# Reading a minibinder's interface with glutathione S-transferase

The target, a glutathione S-transferase from Dinophyceae: MKSYKLIYFDARGVAETCRLLFAAAKQPYEDVRLSLTFGKPGDFSTVSRPEFDDMKAKGDLDVSLGKVPLLEVDGKKIGQSKAIERYLAADFGMMGGSSVEAAQVDMLGETIRDIKEAYQKAKGVKEEEKAAALEKWFKEDLPDWVKKAEKSIPPGSGPFLVGGKISLADLQWYMFLGCGAMCGLA

The starting binder, 63 residues long: QKTAVRLARAAIAVFKTFYEVYRDDEDLEEALFDLFEFLRNLGGVSKEEEEEIYKLFERIRRR

Predicted complex (target, then binder):
């Protein structure tokens, strides 16, 4: 039985897909949630992260380039949220049923990255133009991206995006549509 | 016009799998209602499916 410890801030953020992977597999794990507080809301110059800072000073985060999330599997460390997601999905049998299906799962995840990059470009305008750019993004650009992404989904008859059972692609798209794009954070 | 049917079906399947995780999170409940309304407007979710989803939220969160 492998021992899993997931280390992130006490927030959904980029760790939430990992937490859903553990839940889908019904795999027990240590869900370590580091404190993160602001003296002034949203002002990163006022942020307090004492456990994170202590871990970083001790070298505990060197494998993850001084960042979280960090996964420990029987003491072995894996950083980078997308690498952790792929590892967990593969370990739990959620990367499709073949190497081609695993590539399709990866392909659908890369589409989300493309959409997020397009969003960053769309909002990279002057402050007085941002409200109009964001309105266009959510009313036109994002729906167009979703329509294009729909066309790229491999043929299938079940509810899942790739193969006959739940995969990483299903969780990533669920989190993106539910929390990323539609919650106004994208 | 069926433009997001596969994405909607997958989202519904994930929601049904994990709705207990998100039960009692009012901000996330609102975001999920907005998600399914967005997919509905793209033609990916039928009125019957949307009504089923709302009944699931009501049954679990208002008890």
């Amino acid at each position: 039985m492998k021992s899993y410890k997931l280390i992130y801030f006490d927030a959904r953020g980029v760790a939430e897909t990992c937490r859903l992977l553990f839940a889908a597999a019904k795999q027990p794990y240590e869900d370590v949630r580091l404190s993160l507080t602001f003296g002034k809301p949203g002002d990163f110059s006022t942020v307090s992260r004492p456990e994170f800072d202590d871990m970083k000073a001790k070298g505990d985060l060197d494998v993850s380039l001084g960042k979280v999330p960090l996964l420990e599997v029987d003491g072995k460390k894996i950083g980078q949220s997308k690498a952790i997601e792929r590892y967990l999905a593969a370990d739990f049998g959620m990367m499709g049923g073949s190497s081609v299906e695993a590539a399709q799962v990866d392909m659908l995840g890369e589409t989300i990255r493309d959409i997020k990059e397009a969003y960053q470009k769309a909002k990279g305008v002057k402050e007085e133009e941002k409200a109009a750019a964001l309105e266009k993004w959510f009313k036109e650009d994002l729906p167009d991206w979703v329509k294009k992404a729909e066309k790229s989904i491999p043929p299938g008859s079940g509810p899942f995006l790739v193969g006959g059972k739940i995969s990483l692609a299903d969780l990533q798209w669920y989190m993106f549509l539910g929390c990323g794009a539609m919650c106004g954070l994208a | 016009q069926k433009t997001a049917v596969r994405l909607a079906r997958a989202a519904i399947a994930v929601f049904k799998t994990f709705y207990e995780v998100y039960r009692d999170d009012e901000d996330l409940e609102e975001a999920l209602f907005d998600l399914f309304e967005f997919l509905r407007n793209l033609g990916g979710v039928s009125k019957e499916e949307e009504e089923e989803i709302y009944k699931l939220f009501e049954r679990i969160r208002r008890r």

The site is largely hydrophobic. The binder's first helix runs from target E150 past the loop holding P159, F160 and L161, toward Y174 and L20. Its second helix lies against target P143, V146 and L177.

Nothing here is measured in a lab: the structures are computed, and each outcome comes from a model's assessment of the interface. Every mutant is made from, and compared with, the best binder so far, called the working design.

## 1. F15L

Problem: Is F15L predicted to let the binder engage the target more strongly?

Solution: Yes, more strongly. In the first helix, F15 only grazes target Y174, whereas leucine settles against it, perhaps because the smaller side chain fits beside the ring more easily. Binder F18 also gains target I166. The swap is kept.

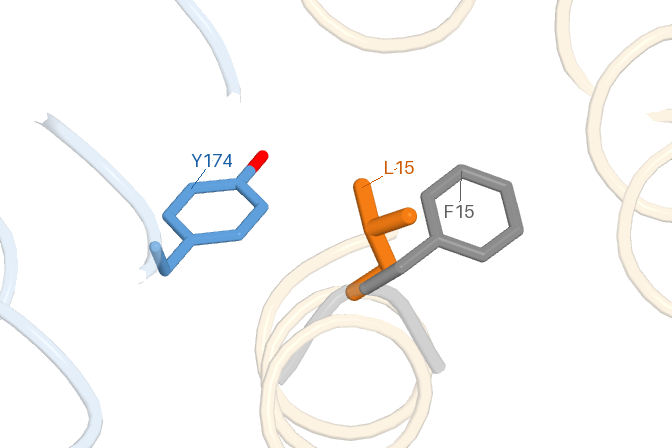
F15L beside target Y174, with the old side chain gray, the new one orange and target residues blue. Throughout, dashed lines are the polar contacts of just the one model drawn; the text goes by what most predictions agree on, which may be fewer bonds.

## 2. L42I

Problem: Is L42I expected to help or hurt?

Solution: It hurts, and is dropped. Both side chains touch target P143 and V146 from the second helix. The losses lie elsewhere: binder R9 leaves target P159, and binder F18 leaves target I166. The local contacts do not explain why.

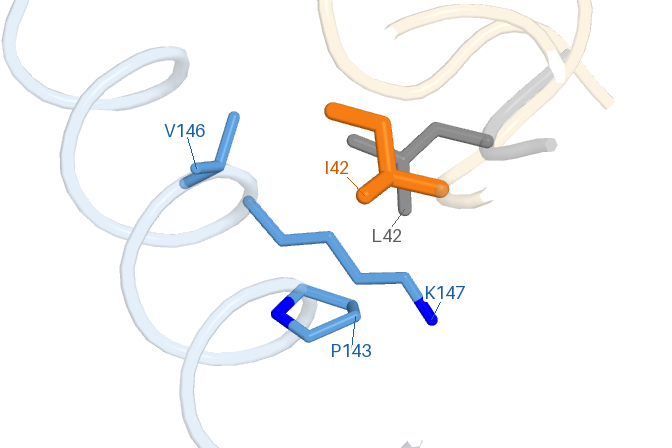
L42I with target P143, V146 and K147.

## 3. R9K

Problem: How would R9K change the binder's modelled engagement with the target?

Solution: It leaves engagement about unchanged. Lysine, also long and positive, rests on target P159 as arginine does, though binder L15 loses target Y174. The working design keeps R9.

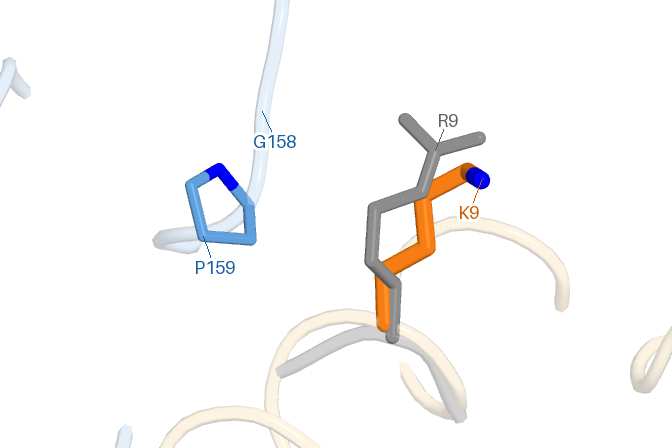
R9K with target G158 and P159.

## 4. A4H, L7G

Problem: What happens to predicted binding in the A4H, L7G mutant?

Solution: It goes down sharply, and the model cannot place the binder reliably. Loop residue A4 only brushes the target, but L7 nestles among target E150, I153, L161 and W173. Glycine removes that side chain and tends to loosen helices, making it the likelier cause, though neither swap is tested alone. Both are dropped.

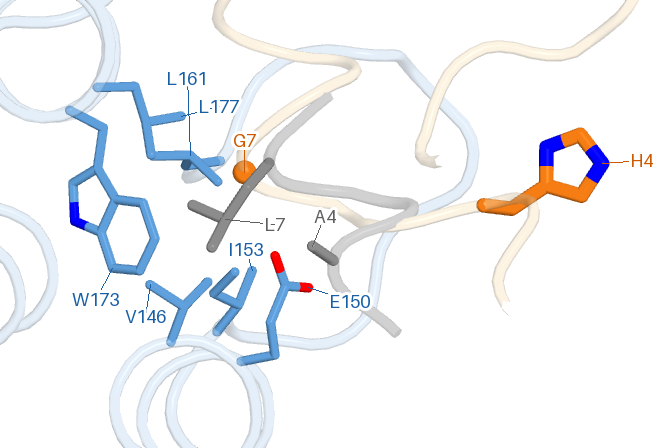
L7G and A4H with target V146, E150, I153, L161, W173 and L177.

## 5. L7I, T17I, D34N

Problem: Is the L7I, T17I, D34N mutant predicted to bind more tightly than the working design?

Solution: Yes, more tightly. I7 stays in the same pocket, trading target L161 for V146 and A149. Binder positions 17 and 34 start without steady partners. Now I17 meets target F160, a good hydrophobic match, and N34 donates a hydrogen bond to the backbone of target G178, which charged aspartate cannot do. Binder E30 also forms a salt bridge with target R12. All three swaps are kept, with their shares of the gain unknown.

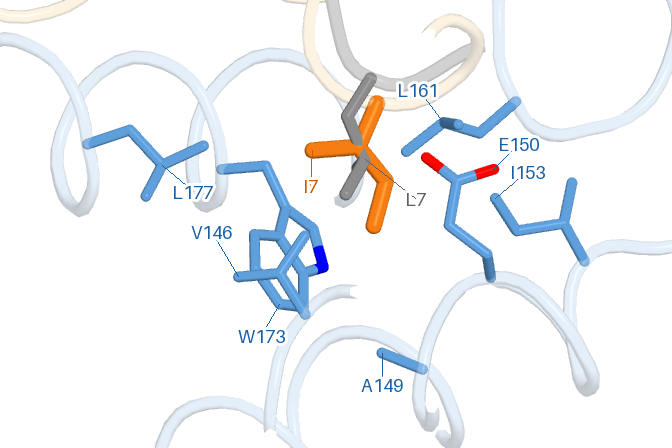
L7I with target V146, A149, E150, I153, L161, W173 and L177.

## 6. V5N, A13E

Problem: Will V5N and A13E let the binder engage the target more strongly in the model?

Solution: No, about as strongly. N5 hydrogen-bonds to target E150, which valine merely skims, but binder I7 loses its backbone bond to that residue, possibly an even trade. E13 touches target P159 and F160 just as alanine does. Neither swap is kept.

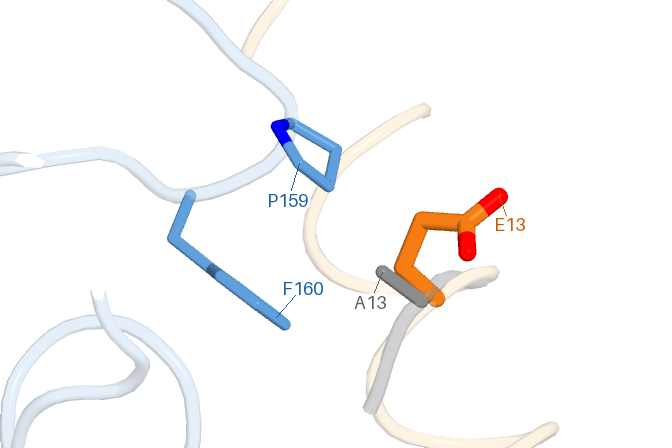
A13E with target P159 and F160.

## 7. A8F, L35I

Problem: Are A8F and L35I predicted to help or hurt?

Solution: They help, and both are kept. Binder position 35 shifts from target L177 and G178 to Y174 and L177, so isoleucine may suit this hydrophobic patch better. Position 8 has no steady partner before or after, though an indirect effect is possible. Binder I7 also reaches target L177, and binder R6 bonds to the backbone of target L161.

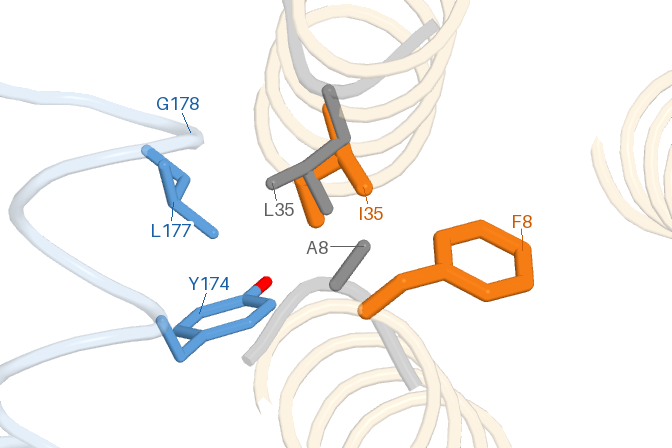
L35I and A8F with target Y174, L177 and G178.

## 8. A10S, F18L

Problem: How would A10S and F18L change predicted engagement?

Solution: They strengthen it. Serine retains alanine's contact with target L161, and its hydroxyl adds a hydrogen bond to target D170. L18 holds target L20 and Y174 but gives up phenylalanine's contacts with target A23, A24 and L171. The smaller residue may let the helix settle, since binder I17 gains target I166 and binder V21 gains target A23. Either swap could be responsible, and both are kept.

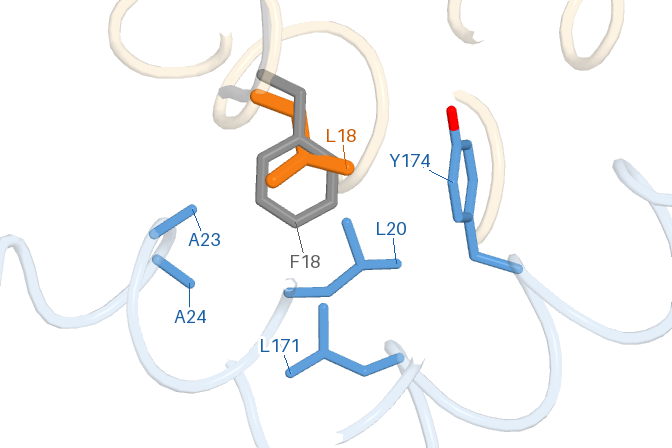
F18L with target L20, A23, A24, L171 and Y174.

## 9. V14M, I17S, F38W

Problem: What happens to modelled binding with V14M, I17S and F38W?

Solution: It falls steeply. M14 and W38 each reach more target residues than their predecessors, but S17 loses isoleucine's hold on target F160 and I166. The salt bridge from binder E30 to target R12 also disappears. Lost hydrophobic cover or crowding by the larger residues could be to blame. All three swaps are dropped.

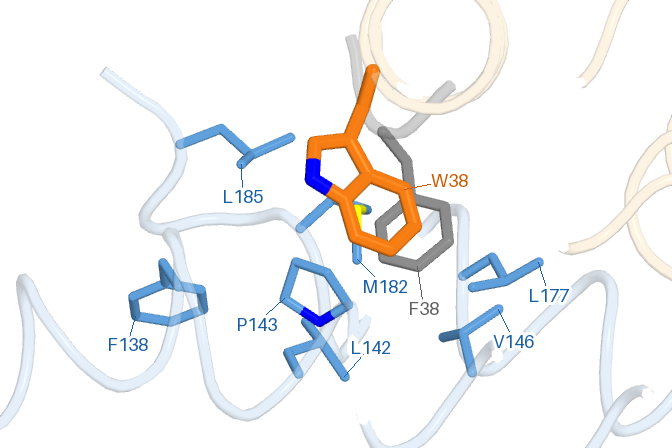
F38W with target F138, L142, P143, V146, L177, M182 and L185.

## 10. F38L

Problem: Is the F38L mutant expected to bind more tightly than the working design?

Solution: No, about as tightly. Leucine covers target L142, V146 and L177 as phenylalanine does, and adds target P143. This patch apparently does not require an aromatic ring. F38 stays.

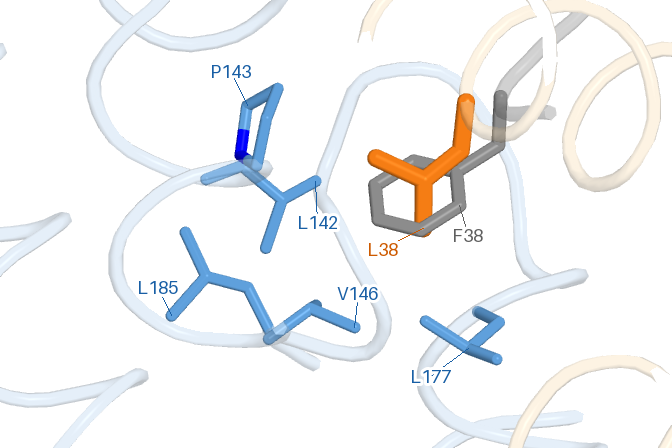
F38L with target L142, P143, V146, L177 and L185.

## 11. T3V, A13L, L28F

Problem: Are T3V, A13L and L28F predicted to let the binder engage more strongly?

Solution: No, far less strongly. V3 keeps threonine's contact with target K147, and F28 hardly reaches target Y174, much like leucine. L13 extends from target P159 onto F160, while binder I17 loses target F160 and I166. Leucine may displace its neighbor, but the earlier mutant carrying E13 fares no worse than its parent, so size alone is a doubtful explanation. No swap is isolated, and none is kept.

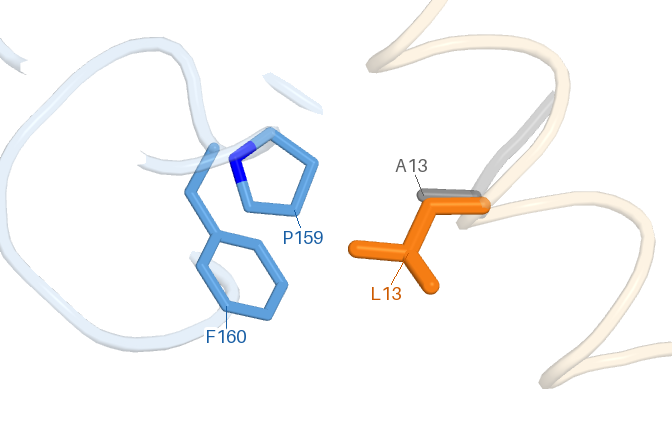
A13L with target P159 and F160.

## 12. A4R, I7F, F38V

Problem: In the model, do A4R, I7F and F38V help or hurt?

Solution: Neither. Binder position 4 remains peripheral. F7 fills much the same pocket as isoleucine, exchanging target L177 for L161, while V38 retains only target L177. Both sites seem to accept different hydrophobic sizes, though opposing effects could cancel. The working design stands.

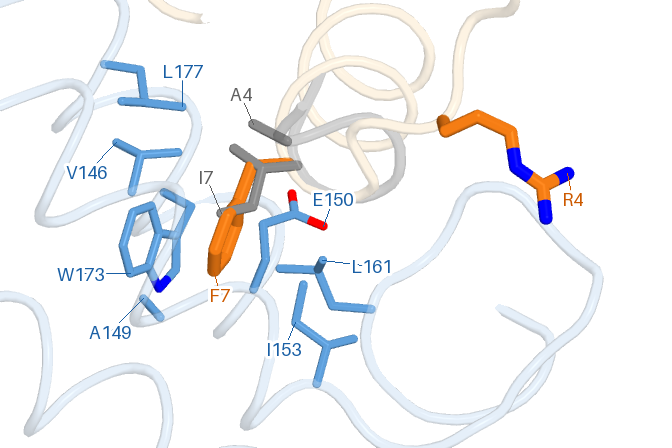
I7F and A4R with target V146, A149, E150, I153, L161, W173 and L177.

## 13. V5N, L56E

Problem: How would V5N and L56E change computed engagement?

Solution: They weaken it. V5 now has a backbone hydrogen bond to target E150, and N5 barely reaches that residue. Binder position 56, in the third helix, has no steady target partner either way. This pair cannot separate the two effects, and it is dropped.

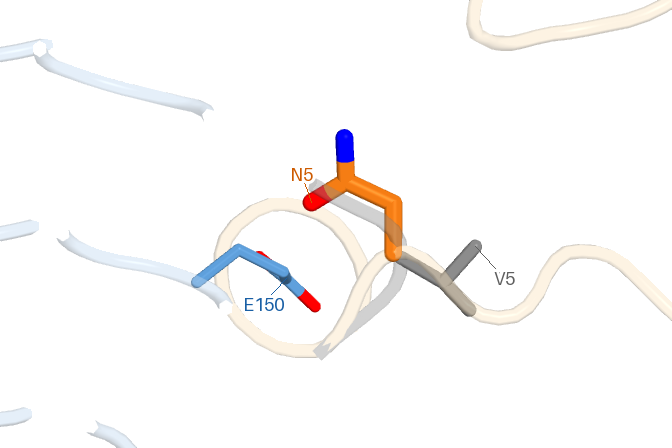
V5N with target E150.

## 14. L42I

Problem: What happens to predicted binding when L42I is made in the current working design?

Solution: It stays about level. Isoleucine keeps leucine's contact with target P143 and adds target V146. The same swap hurts the prediction in mutant 2, so its effect seems to depend on the surrounding design. L42 stays.

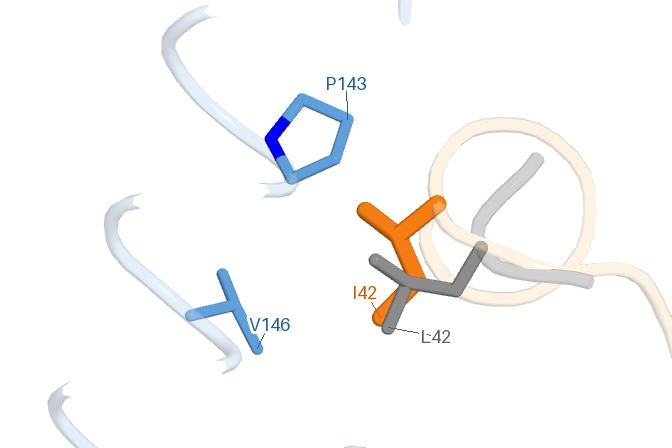
L42I with target P143 and V146.

## 15. L56E

Problem: Is the mutant with L56E alone predicted to bind more tightly than the working design?

Solution: No, less tightly. Neither side chain has a steady target contact, yet binder Y22 loses its hydrogen bond to target E16 and its contact with target L20. A charge replacing leucine may disturb the binder's own packing, which could also account for mutant 13. The swap is dropped.

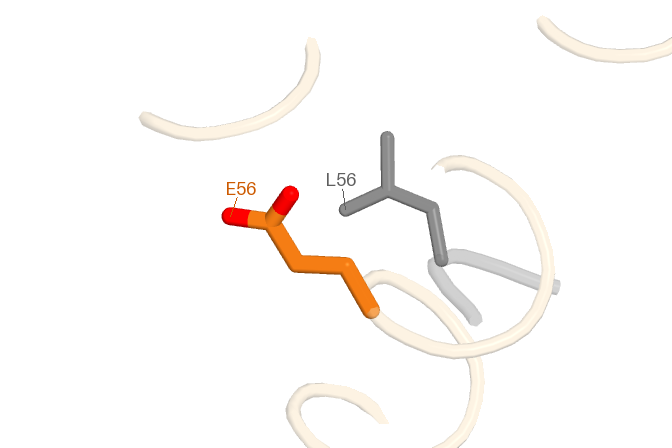
L56E, with the old binder laid onto the new pose and no target residue close enough to draw.

## 16. L39A

Problem: Will L39A let the binder engage the target more strongly in the prediction?

Solution: No, about as strongly. This second-helix position has no steady target contact as leucine or alanine, and trimming it appears tolerated. L39 stays.

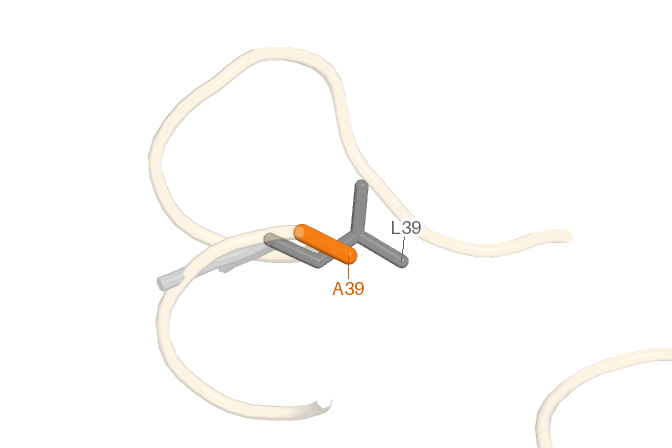
L39A, with no target residue close enough to draw.

## What the target wants

The best design is mutant 8, carrying L7I, A8F, A10S, F15L, T17I, F18L, D34N and L35I. Its interface is confidently predicted and rates far better than the starting one.

Final sequence: QKTAVRIFRSAIAVLKILYEVYRDDEDLEEALFNIFEFLRNLGGVSKEEEEEIYKLFERIRRR

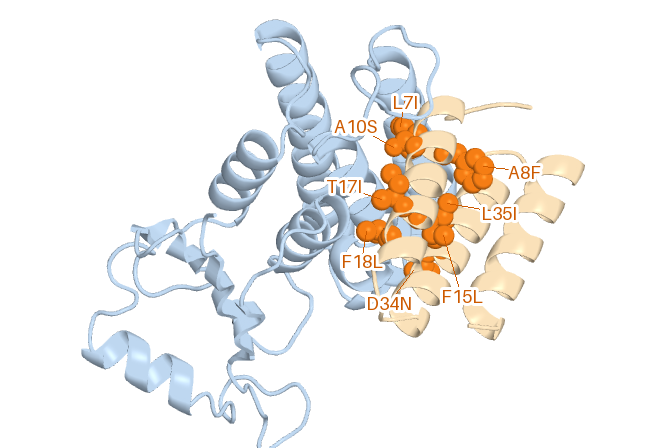
The final complex, with the target pale blue, the binder pale orange and side chains that differ from the start as orange spheres.

The predictions favor two helices presenting mostly medium-sized hydrophobic side chains. Binder position 7 fills the pocket by target I153 and W173, with leucine, isoleucine or phenylalanine. Binder V14, L15, L18 and I35 surround target Y174, and binder I17 covers target F160 and I166. Phenylalanine or leucine at binder position 38 suits target L142, V146 and L177.

The favored design also pairs its polar groups. Binder R6 and N34 hydrogen-bond to the target backbone, S10 to target D170, and Y22 to target E16. Binder D27 and E30 form salt bridges with target R12.

The predictions disfavor glutamate at binder position 56, even though it lies off the interface. They also caution against glycine at 7, serine at 17, added bulk at 14 and 38 together, and the T3V, A13L, L28F set, although these are tested only in combinations. Extra contacts alone do not guarantee stronger predicted binding.